User: What is the target, and where does the antibody sit?

Expert: It is a bacterial DRBM domain-containing protein, possibly just one domain of it. The site spans strands, helices and an acidic loop. Both the structures and the binding changes here are computed from modelled interfaces, not measured.

User: Here are the sequences, numbered sequentially along each chain.

Target: MNTLSYLQFFEGLAEKMQGSFSTERVSSKLVHPGDDGVQYTYRCWFEDNDISVVGQGQSRKEALHSLYRKLHKFS

Starting antibody Fv: VH: QVQLVQSGAEVKKPGSSVKVSCKTSGGTDTNYSINWVRQAPGQGPEWMGRVRIDSGAANYAQKFQGRITITADKSTSTAYMELSSLTSEDTAIYYCARMGKHERNRYFLYWGQGTLVTVSS VL: QSVLTQPPSASGTPGQRVTISCSGSSSDEDFPNINWYQHLPGTAPKLLMSSGDKRASGVPARFSGSKSGTSASLAISGLRSEDEADYYCASNGNIPVPSVFGGGTKLTVL

This is the structural model for those sequences.
């Protein structure tokens, strides 16, 4: 399933369940001798009046896939 | 103000069933679930299952699957929890509870007063 | 199912600070969603803390919480006799609702 298909699925689910869907990028700084790079974590949230679930990964697609798997296990 | 009012205490024989009611008042929303949590003496609370008021859809904890039924009557804003094949280990206070409006942090905000169910011969 | 571990008891004298730990093996390490409840005999459970460190409305400031990963701690400063109660942590488990409870801590005020 591609990124667009995931986004359409979650936006539709949020509307149906009168909930919310959102995505975010969380940055953190990794400090090593001689290295000052930034590593990002991607998160997406789904919530309604009963549940609140987060998907997480090193890319937007991985976060969306994580969220999808968690919601599928619940149903 | 949302209030949850439960049916009264019950004394049951082993092998029988109990049905506890939970009536919601003071709110206008129907897109939430009524959850059931019990607490036996000397033990922590135990989530049993839930039912969505608007659809009647229910989910059960695996431990109770096969002997629990949770239903809703939308017209009276009342949820019911029925537990069958009772043993003395089912002696507990049974609570209904619901969450508030949706947000990322989920917790049981509103609780019923509790219903003591005693199972003894 | 996930398990939350609390000490079965805790005690302190009036005015002291007491902490109650909550630790677990959560299947959703991305969002443990740890909450704290106070349970006084003869009453329904009452929310104290949401998301580990957010005090519920009407809860005195002497109650505080902290979190680290899937672990949390509830602290009560200026301990009072009315704080004698059972205290429970709860979290999300495999089910995306806060359906996992700790075994509880009975707090005795000496």
């Amino acid at each position: 399933m591609n990124t667009l298909s995931y986004l359409q699925f979650f936006e539709g689910l949020a509307e149906k369940m009168q909930g919310s869907f959102s995505t975010e990028r969380v940055s953190s700084k990794l400090v090593h001798p001689g290295d000052d790079g930034v590593q990002y974590t991607y998160r997406c949230w789904f919530e309604d009046n009963d549940i609140s679930v987060v998907g997480q990964g090193q890319s937007r697609k991985e976060a969306l896939h994580s969220l999808y798997r968690k919601l599928h296990k619940f149903s | 103000q949302v209030q949850l009012v439960q049916s009264g205490a019950e004394v049951k024989k082993p092998g029988s069933s109990v049905k506890v009611s939970c009536k919601t008042s003071g709110g206008t929303d129907t897109n939430y679930s009524i959850n059931w949590v019990r607490q036996a003496p000397g033990q922590g609370p135990e989530w049993m299952g839930r039912v969505r008021i608007d659809s009647g859809a229910a989910n059960y904890a695996q431990k109770f699957q096969g002997r629990i039924t949770i239903t809703a009557d939308k017209s009276t804003s009342t949820a019911y929890m029925e537990l069958s094949s009772l043993t003395s280990e089912d002696t507990a206070i049974y609570y209904c509870a619901r969450m508030g409006k949706h947000e990322r942090n989920r917790y049981f905000l509103y609780w019923g007063q509790g219903t003591l169910v005693t199972v003894s011969s | 199912q996930s398990v939350l571990t609390q000490p079965p008891s805790a005690s302190g004298t009036p005015g002291q600070r007491v902490t109650i730990s909550c630790s677990g093996s959560s299947s959703d390490e991305d969002f443990p969603n740890i909450n704290w409840y106070q349970h006084l005999p003869g009453t329904a459970p009452k929310l104290l803390m949401s998301s580990g460190d957010k005090r519920a409305s009407g809860v005195p400031a002497r109650f505080s919480g902290s979190k680290s990963g899937t672990s949390a701690s509830l602290a009560i400063s200026g301990l009072r006799s009315e704080d004698e109660a059972d205290y429970y942590c709860a979290s999300n488990g495999n089910i995306p609702v806060p359906s996992v409870f700790g075994g509880g801590t009975k707090l005795t005020v000496l």

I label antibody residues heavy-chain or light-chain; unlabelled residues are the target's. What do heavy-chain His102→Tyr and Arg104→Ser do?

Expert: In CDR-H3, the histidine contacts Ser20, Asp48 and Asn49, while the arginine's contacts include packing on Trp45 and a salt bridge to Glu24. Predicted binding is weaker, with no reliable pose. Serine probably cannot span those contacts, though either mutation could be responsible.

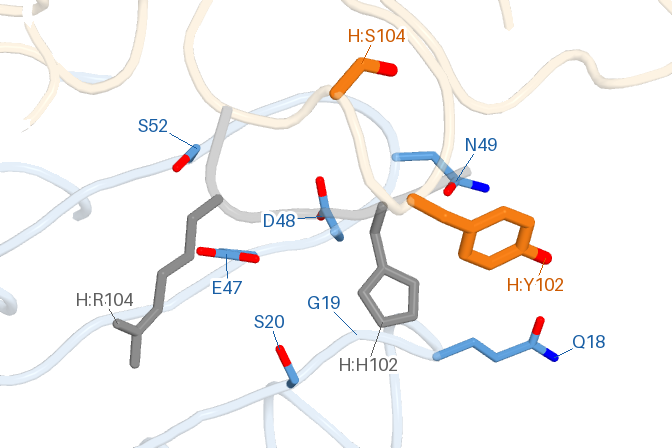
Heavy-chain His102→Tyr and Arg104→Ser near Ser20, Glu47 and Asn49, with old side chains gray, new ones orange and target residues blue. The close-ups each come from a single predicted structure, whose polar contacts are dashed; a bond that most other predictions lack is treated as absent in the text.

User: What about heavy-chain Met99→Val with light-chain Pro96→Asp?

Expert: The methionine rests on Asp50, and the CDR-L3 proline on Ile51, Val53 and Phe74. Predicted binding is stronger, making this mutant the incumbent, the best design so far. The pose shifts: valine retains Asp50, and aspartate retains Phe74 while forming a salt bridge with Lys73. That charge pairing may help, but its share is not isolated.

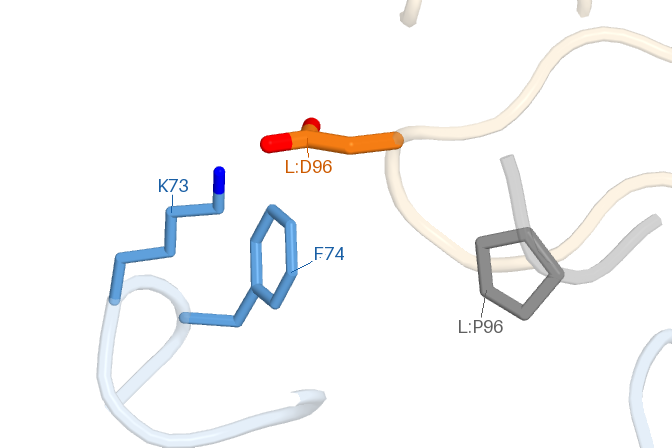
Light-chain Pro96→Asp beside Lys73 and Phe74, with the old binder overlaid on the new pose.

User: Heavy-chain Ser33→Arg and Arg104→Glu?

Expert: The serine hydrogen-bonds to Asp50; the arginine now lies against Trp45 and pairs with Glu47. This mutant's predicted binding is far weaker, and its placement is uncertain. Glutamate may repel Glu47, and the new arginine may crowd the loop.

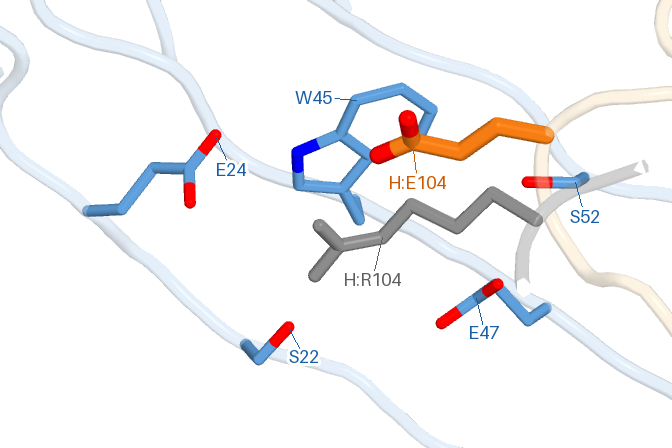
Heavy-chain Arg104→Glu, overlaid on the earlier pose near Trp45 and Glu47.

User: And heavy-chain Arg50→Glu with Asp54→Glu?

Expert: In CDR-H2, the arginine only grazes Asp50 and Ile51, and the aspartate hydrogen-bonds to Gln18. Predicted binding comes out much weaker, without a dependable pose. Reversing a charge beside the acidic loop is a plausible cause.

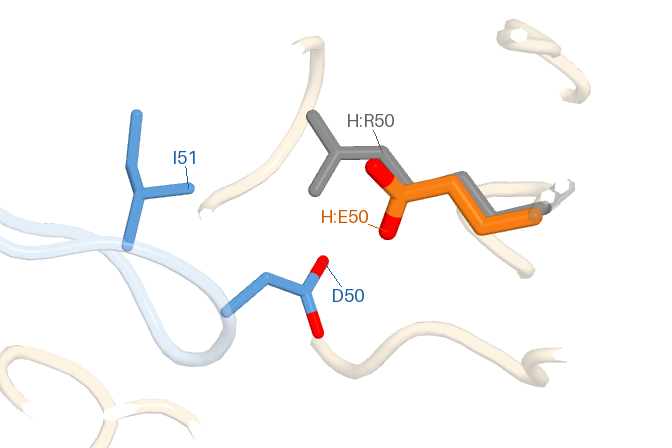
Heavy-chain Arg50→Glu, overlaid on the earlier pose near Asp50 and Ile51.

User: How do heavy-chain Arg52→Trp and light-chain Phe31→Asp fare?

Expert: The arginine pairs with Asp48 and Asp50 and bonds to the Met17 backbone; the phenylalanine has no lasting contact. The pair gives far weaker predicted binding and no clear placement. Tryptophan cannot replace those salt bridges, which may explain it.

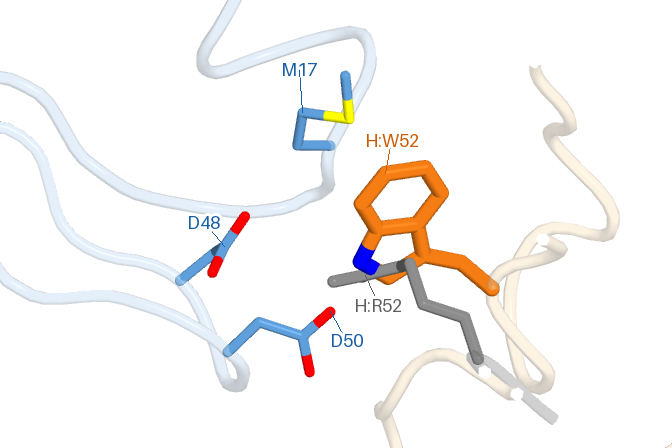
Heavy-chain Arg52→Trp near Met17, Asp48 and Asp50.

User: Heavy-chain Leu109→Ala with light-chain Pro32→Val?

Expert: Neither original residue touches the target consistently. Predicted binding is stronger, and both mutations join the incumbent. The alanine has no steady contact either, but the CDR-L1 valine packs against Arg43, Trp45 and Val54, while light-chain Asp28 and Glu29 gain hydrogen bonds to Gln56. Removing proline may let this loop settle onto the strands, though the mutations are not separated.

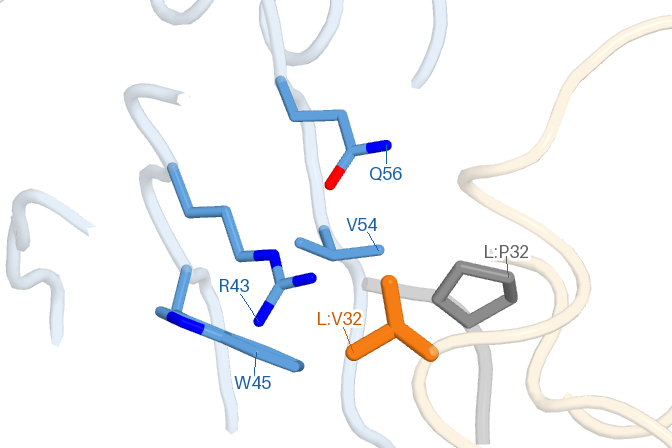
Light-chain Pro32→Val near Arg43, Trp45 and Val54, with the old binder overlaid on the new pose.

User: What does heavy-chain Arg104→Gly do alone?

Expert: The arginine packs against Trp45, pairs with Glu47 and hydrogen-bonds to Ser22 and, through backbone, Ser52. Predicted binding is far weaker, with no trustworthy pose. Glycine removes the side-chain contacts and probably loosens the loop.

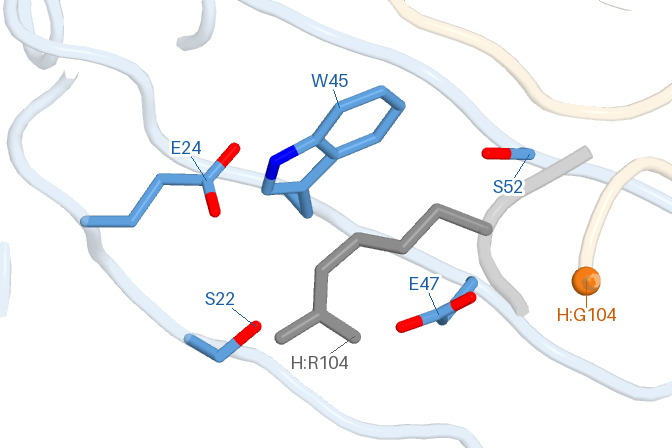
Heavy-chain Arg104→Gly, overlaid on the earlier pose near Trp45, Glu47 and Ser52.

User: Heavy-chain Arg50→Gln with Arg104→Lys?

Expert: The first arginine now pairs with Asp50; the second holds the contacts just described. Much weaker binding is predicted, and the pose is unresolved. Glutamine gives up a salt bridge, while lysine keeps the charge but lacks a flat face for Trp45. Either could matter.

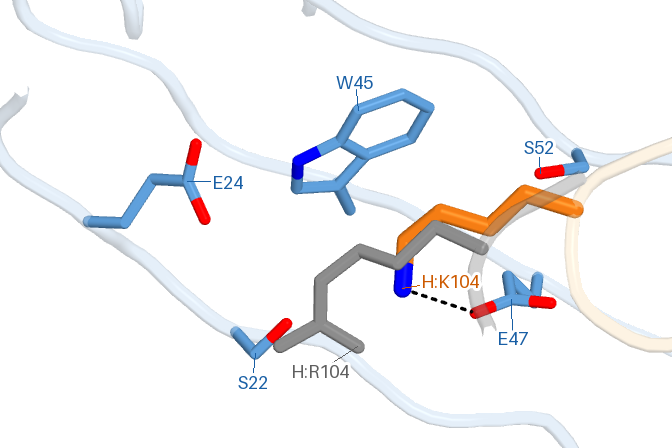
Heavy-chain Arg104→Lys near Trp45 and Glu47.

User: Light-chain Val32→Leu?

Expert: The valine sits against Arg43, Trp45 and Val54. With leucine, predicted binding is weaker. It touches the same residues, but neighbouring light-chain Asn33 loses Trp45, suggesting that the extra bulk disturbs the loop's fit.

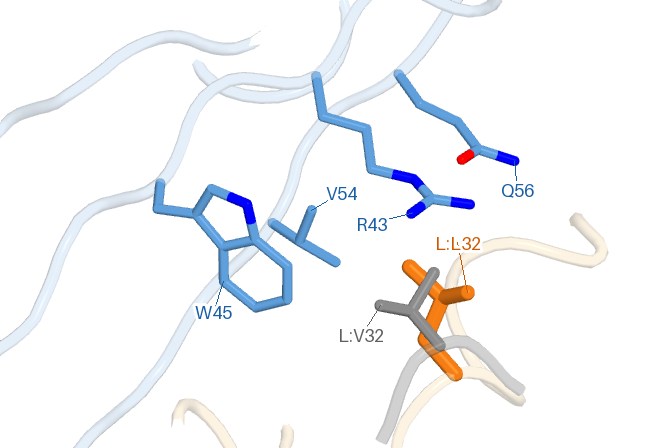
Light-chain Val32→Leu near Arg43, Trp45 and Val54.

User: And heavy-chain Arg104→His?

Expert: The arginine still engages Ser22, Trp45, Glu47 and Ser52. Histidine gives stronger predicted binding and enters the incumbent. It packs against Trp45 and Glu47, hydrogen-bonds to Glu47 and keeps the Ser52 backbone bond; heavy-chain Asn35 also gains a bond to Asp50. A flat, hydrogen-bonding side chain seems to matter more here than a full positive charge.

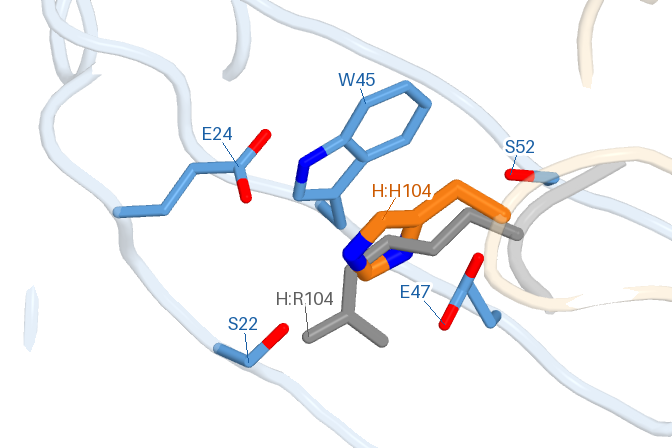
Heavy-chain Arg104→His near Trp45, Glu47 and Ser52.

User: What about heavy-chain Asn35→Glu with Val99→Gly?

Expert: Both original residues meet Asp50, one by hydrogen bonding and one by packing. Predicted binding is far weaker, and no convincing pose emerges. The mutant likely confronts Asp50 with a negative charge while removing its support.

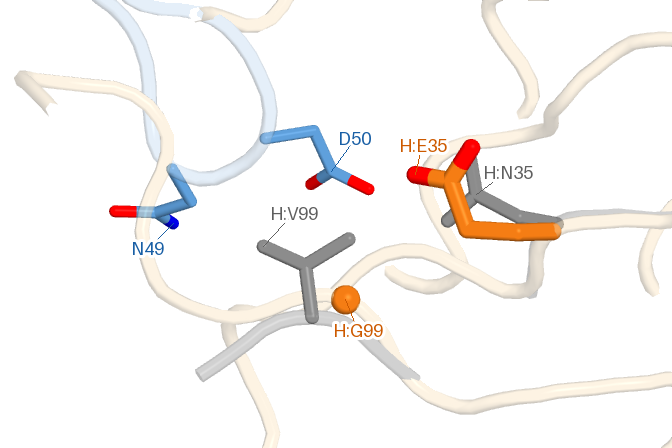
Heavy-chain Asn35→Glu and Val99→Gly, overlaid on the earlier pose near Asn49 and Asp50.

User: Heavy-chain Arg50→Asp with light-chain Ile95→Leu?

Expert: The arginine pairs with Asp48 and Asp50; the isoleucine nestles among Met17, Phe46, Ile51, Leu71 and Phe74. The prediction is much weaker binding, with placement uncertain. Charge repulsion is the likelier cause, although leucine might also fit that hydrophobic pocket poorly.

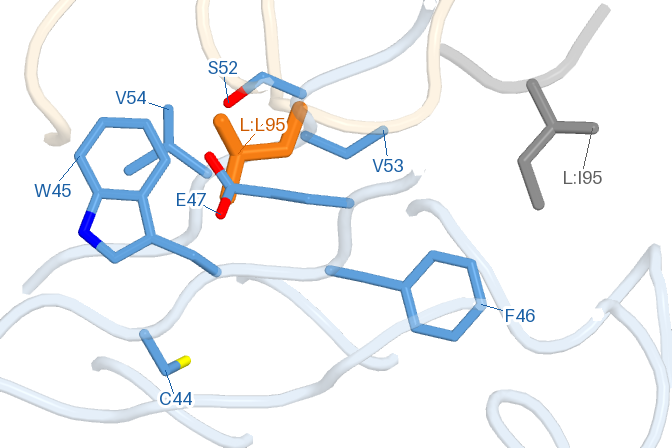
Light-chain Ile95→Leu, overlaid on the earlier pose near Phe46 and Val53.

User: Light-chain Val32→Leu together with Asn94→Gly?

Expert: The valine touches Arg43 and Trp45; the asparagine packs against Lys70 and Phe74 and bonds to the Lys70 backbone. Predicted binding is weaker. Leucine adds Val54, but glycine merely brushes Ile51 and Val53. Losing the helix contacts may hurt, though leucine alone also fares worse.

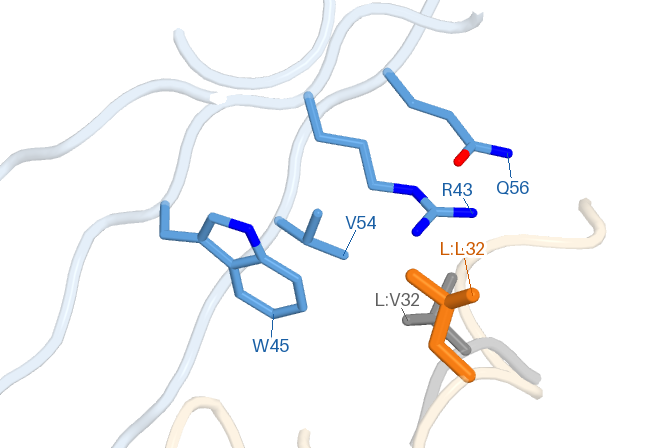
Light-chain Val32→Leu near Arg43, Trp45, Val54 and Gln56.

User: How does light-chain Ser99→Phe fare?

Expert: This CDR-L3 serine has no persistent target contact. Predicted binding becomes stronger, so the incumbent takes the phenylalanine. It only skims Asp50, while light-chain Asn92 gains packing against Ser52. These contacts explain little; the effect may be indirect.

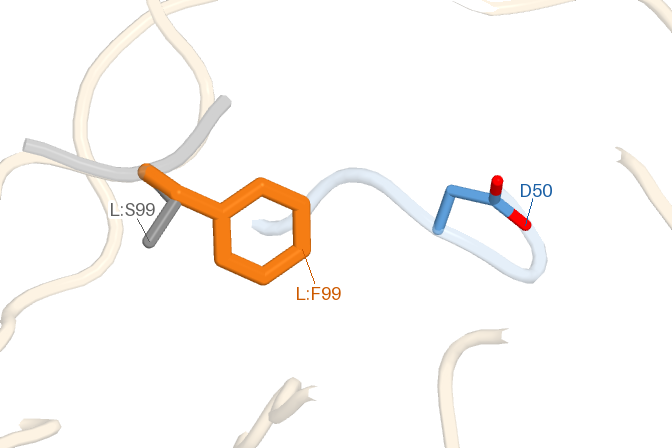
Light-chain Ser99→Phe near Asp50.

User: Light-chain Glu29→Gln with Pro98→Val?

Expert: The glutamate contacts Gly55, Gln56 and Ser66 and pairs with Lys70; the proline rests on Ile51. Weaker binding is predicted. Valine touches Asp50 and Ile51, but glutamine only grazes Gln56. Light-chain Asp30 picks up Lys70, apparently without making up for the lost contacts.

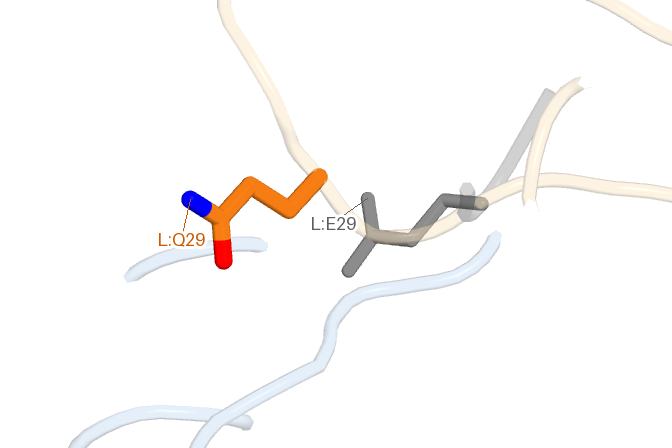
Light-chain Glu29→Gln, with the old binder overlaid on the new pose and no target residue close enough to draw.

User: Heavy-chain Val99→Thr with Arg106→Asn?

Expert: The valine packs against Asp50; the arginine pairs with Glu47, bonds to the Asp48 and Asn49 backbones, and packs against Asp50 and Ile51. Predicted binding is far weaker. Both replacements hydrogen-bond to Asp50, but the arginine's wider network disappears, as do bonds from heavy-chain Asn31 and Lys101 to Asn49. Asparagine is probably too short, and uncharged, to hold this loop.

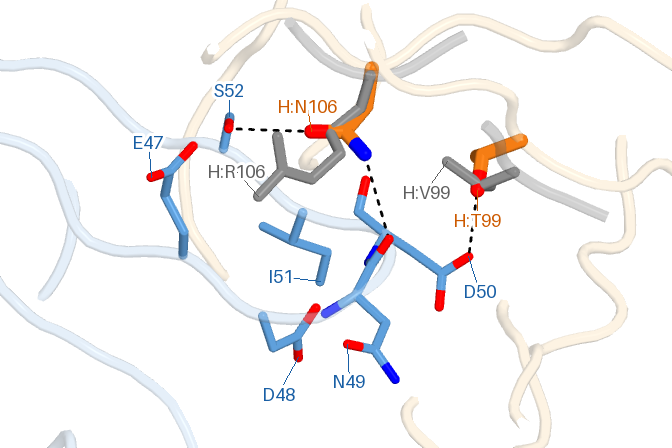
Heavy-chain Val99→Thr and Arg106→Asn beside Glu47, Asn49 and Asp50.

User: Which design is best overall?

Expert: The incumbent carrying heavy-chain Met99→Val, Arg104→His and Leu109→Ala, plus light-chain Pro32→Val, Pro96→Asp and Ser99→Phe. Its predicted binding is far stronger than the start's, with a confidently modelled interface.

Its sequence: VH: QVQLVQSGAEVKKPGSSVKVSCKTSGGTDTNYSINWVRQAPGQGPEWMGRVRIDSGAANYAQKFQGRITITADKSTSTAYMELSSLTSEDTAIYYCARVGKHEHNRYFAYWGQGTLVTVSS VL: QSVLTQPPSASGTPGQRVTISCSGSSSDEDFVNINWYQHLPGTAPKLLMSSGDKRASGVPARFSGSKSGTSASLAISGLRSEDEADYYCASNGNIDVPFVFGGGTKLTVL

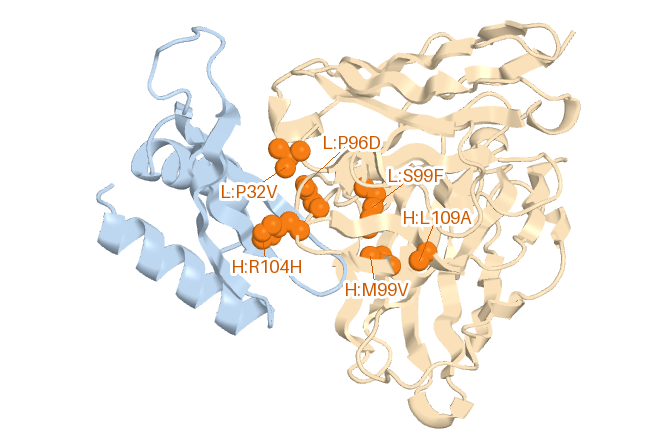
The final complex, with the target pale blue, the binder pale orange and changed side chains as orange spheres.

User: What does this target want from a binder?

Expert: The predictions favor positive charge around Glu47, Asp48 and Asp50, supplied by heavy-chain Arg50, Arg52 and Arg106, with heavy-chain Asn35 and Val99 cradling Asp50. Trp45 suits a flat, polar side chain at heavy-chain 104, best histidine, and a compact valine at light-chain 32. Light-chain Ile95 fills the hydrophobic pocket, light-chain Asn94 meets the helix, and acidic light-chain Glu29 and Asp96 pair with Lys70 and Lys73. Phenylalanine is favored at light-chain 99, for unclear reasons.

The predictions argue against acids facing the acidic loop, losing the arginines around it, glycine at heavy-chain 104 and leucine at light-chain 32. Only the last two are isolated by single mutations.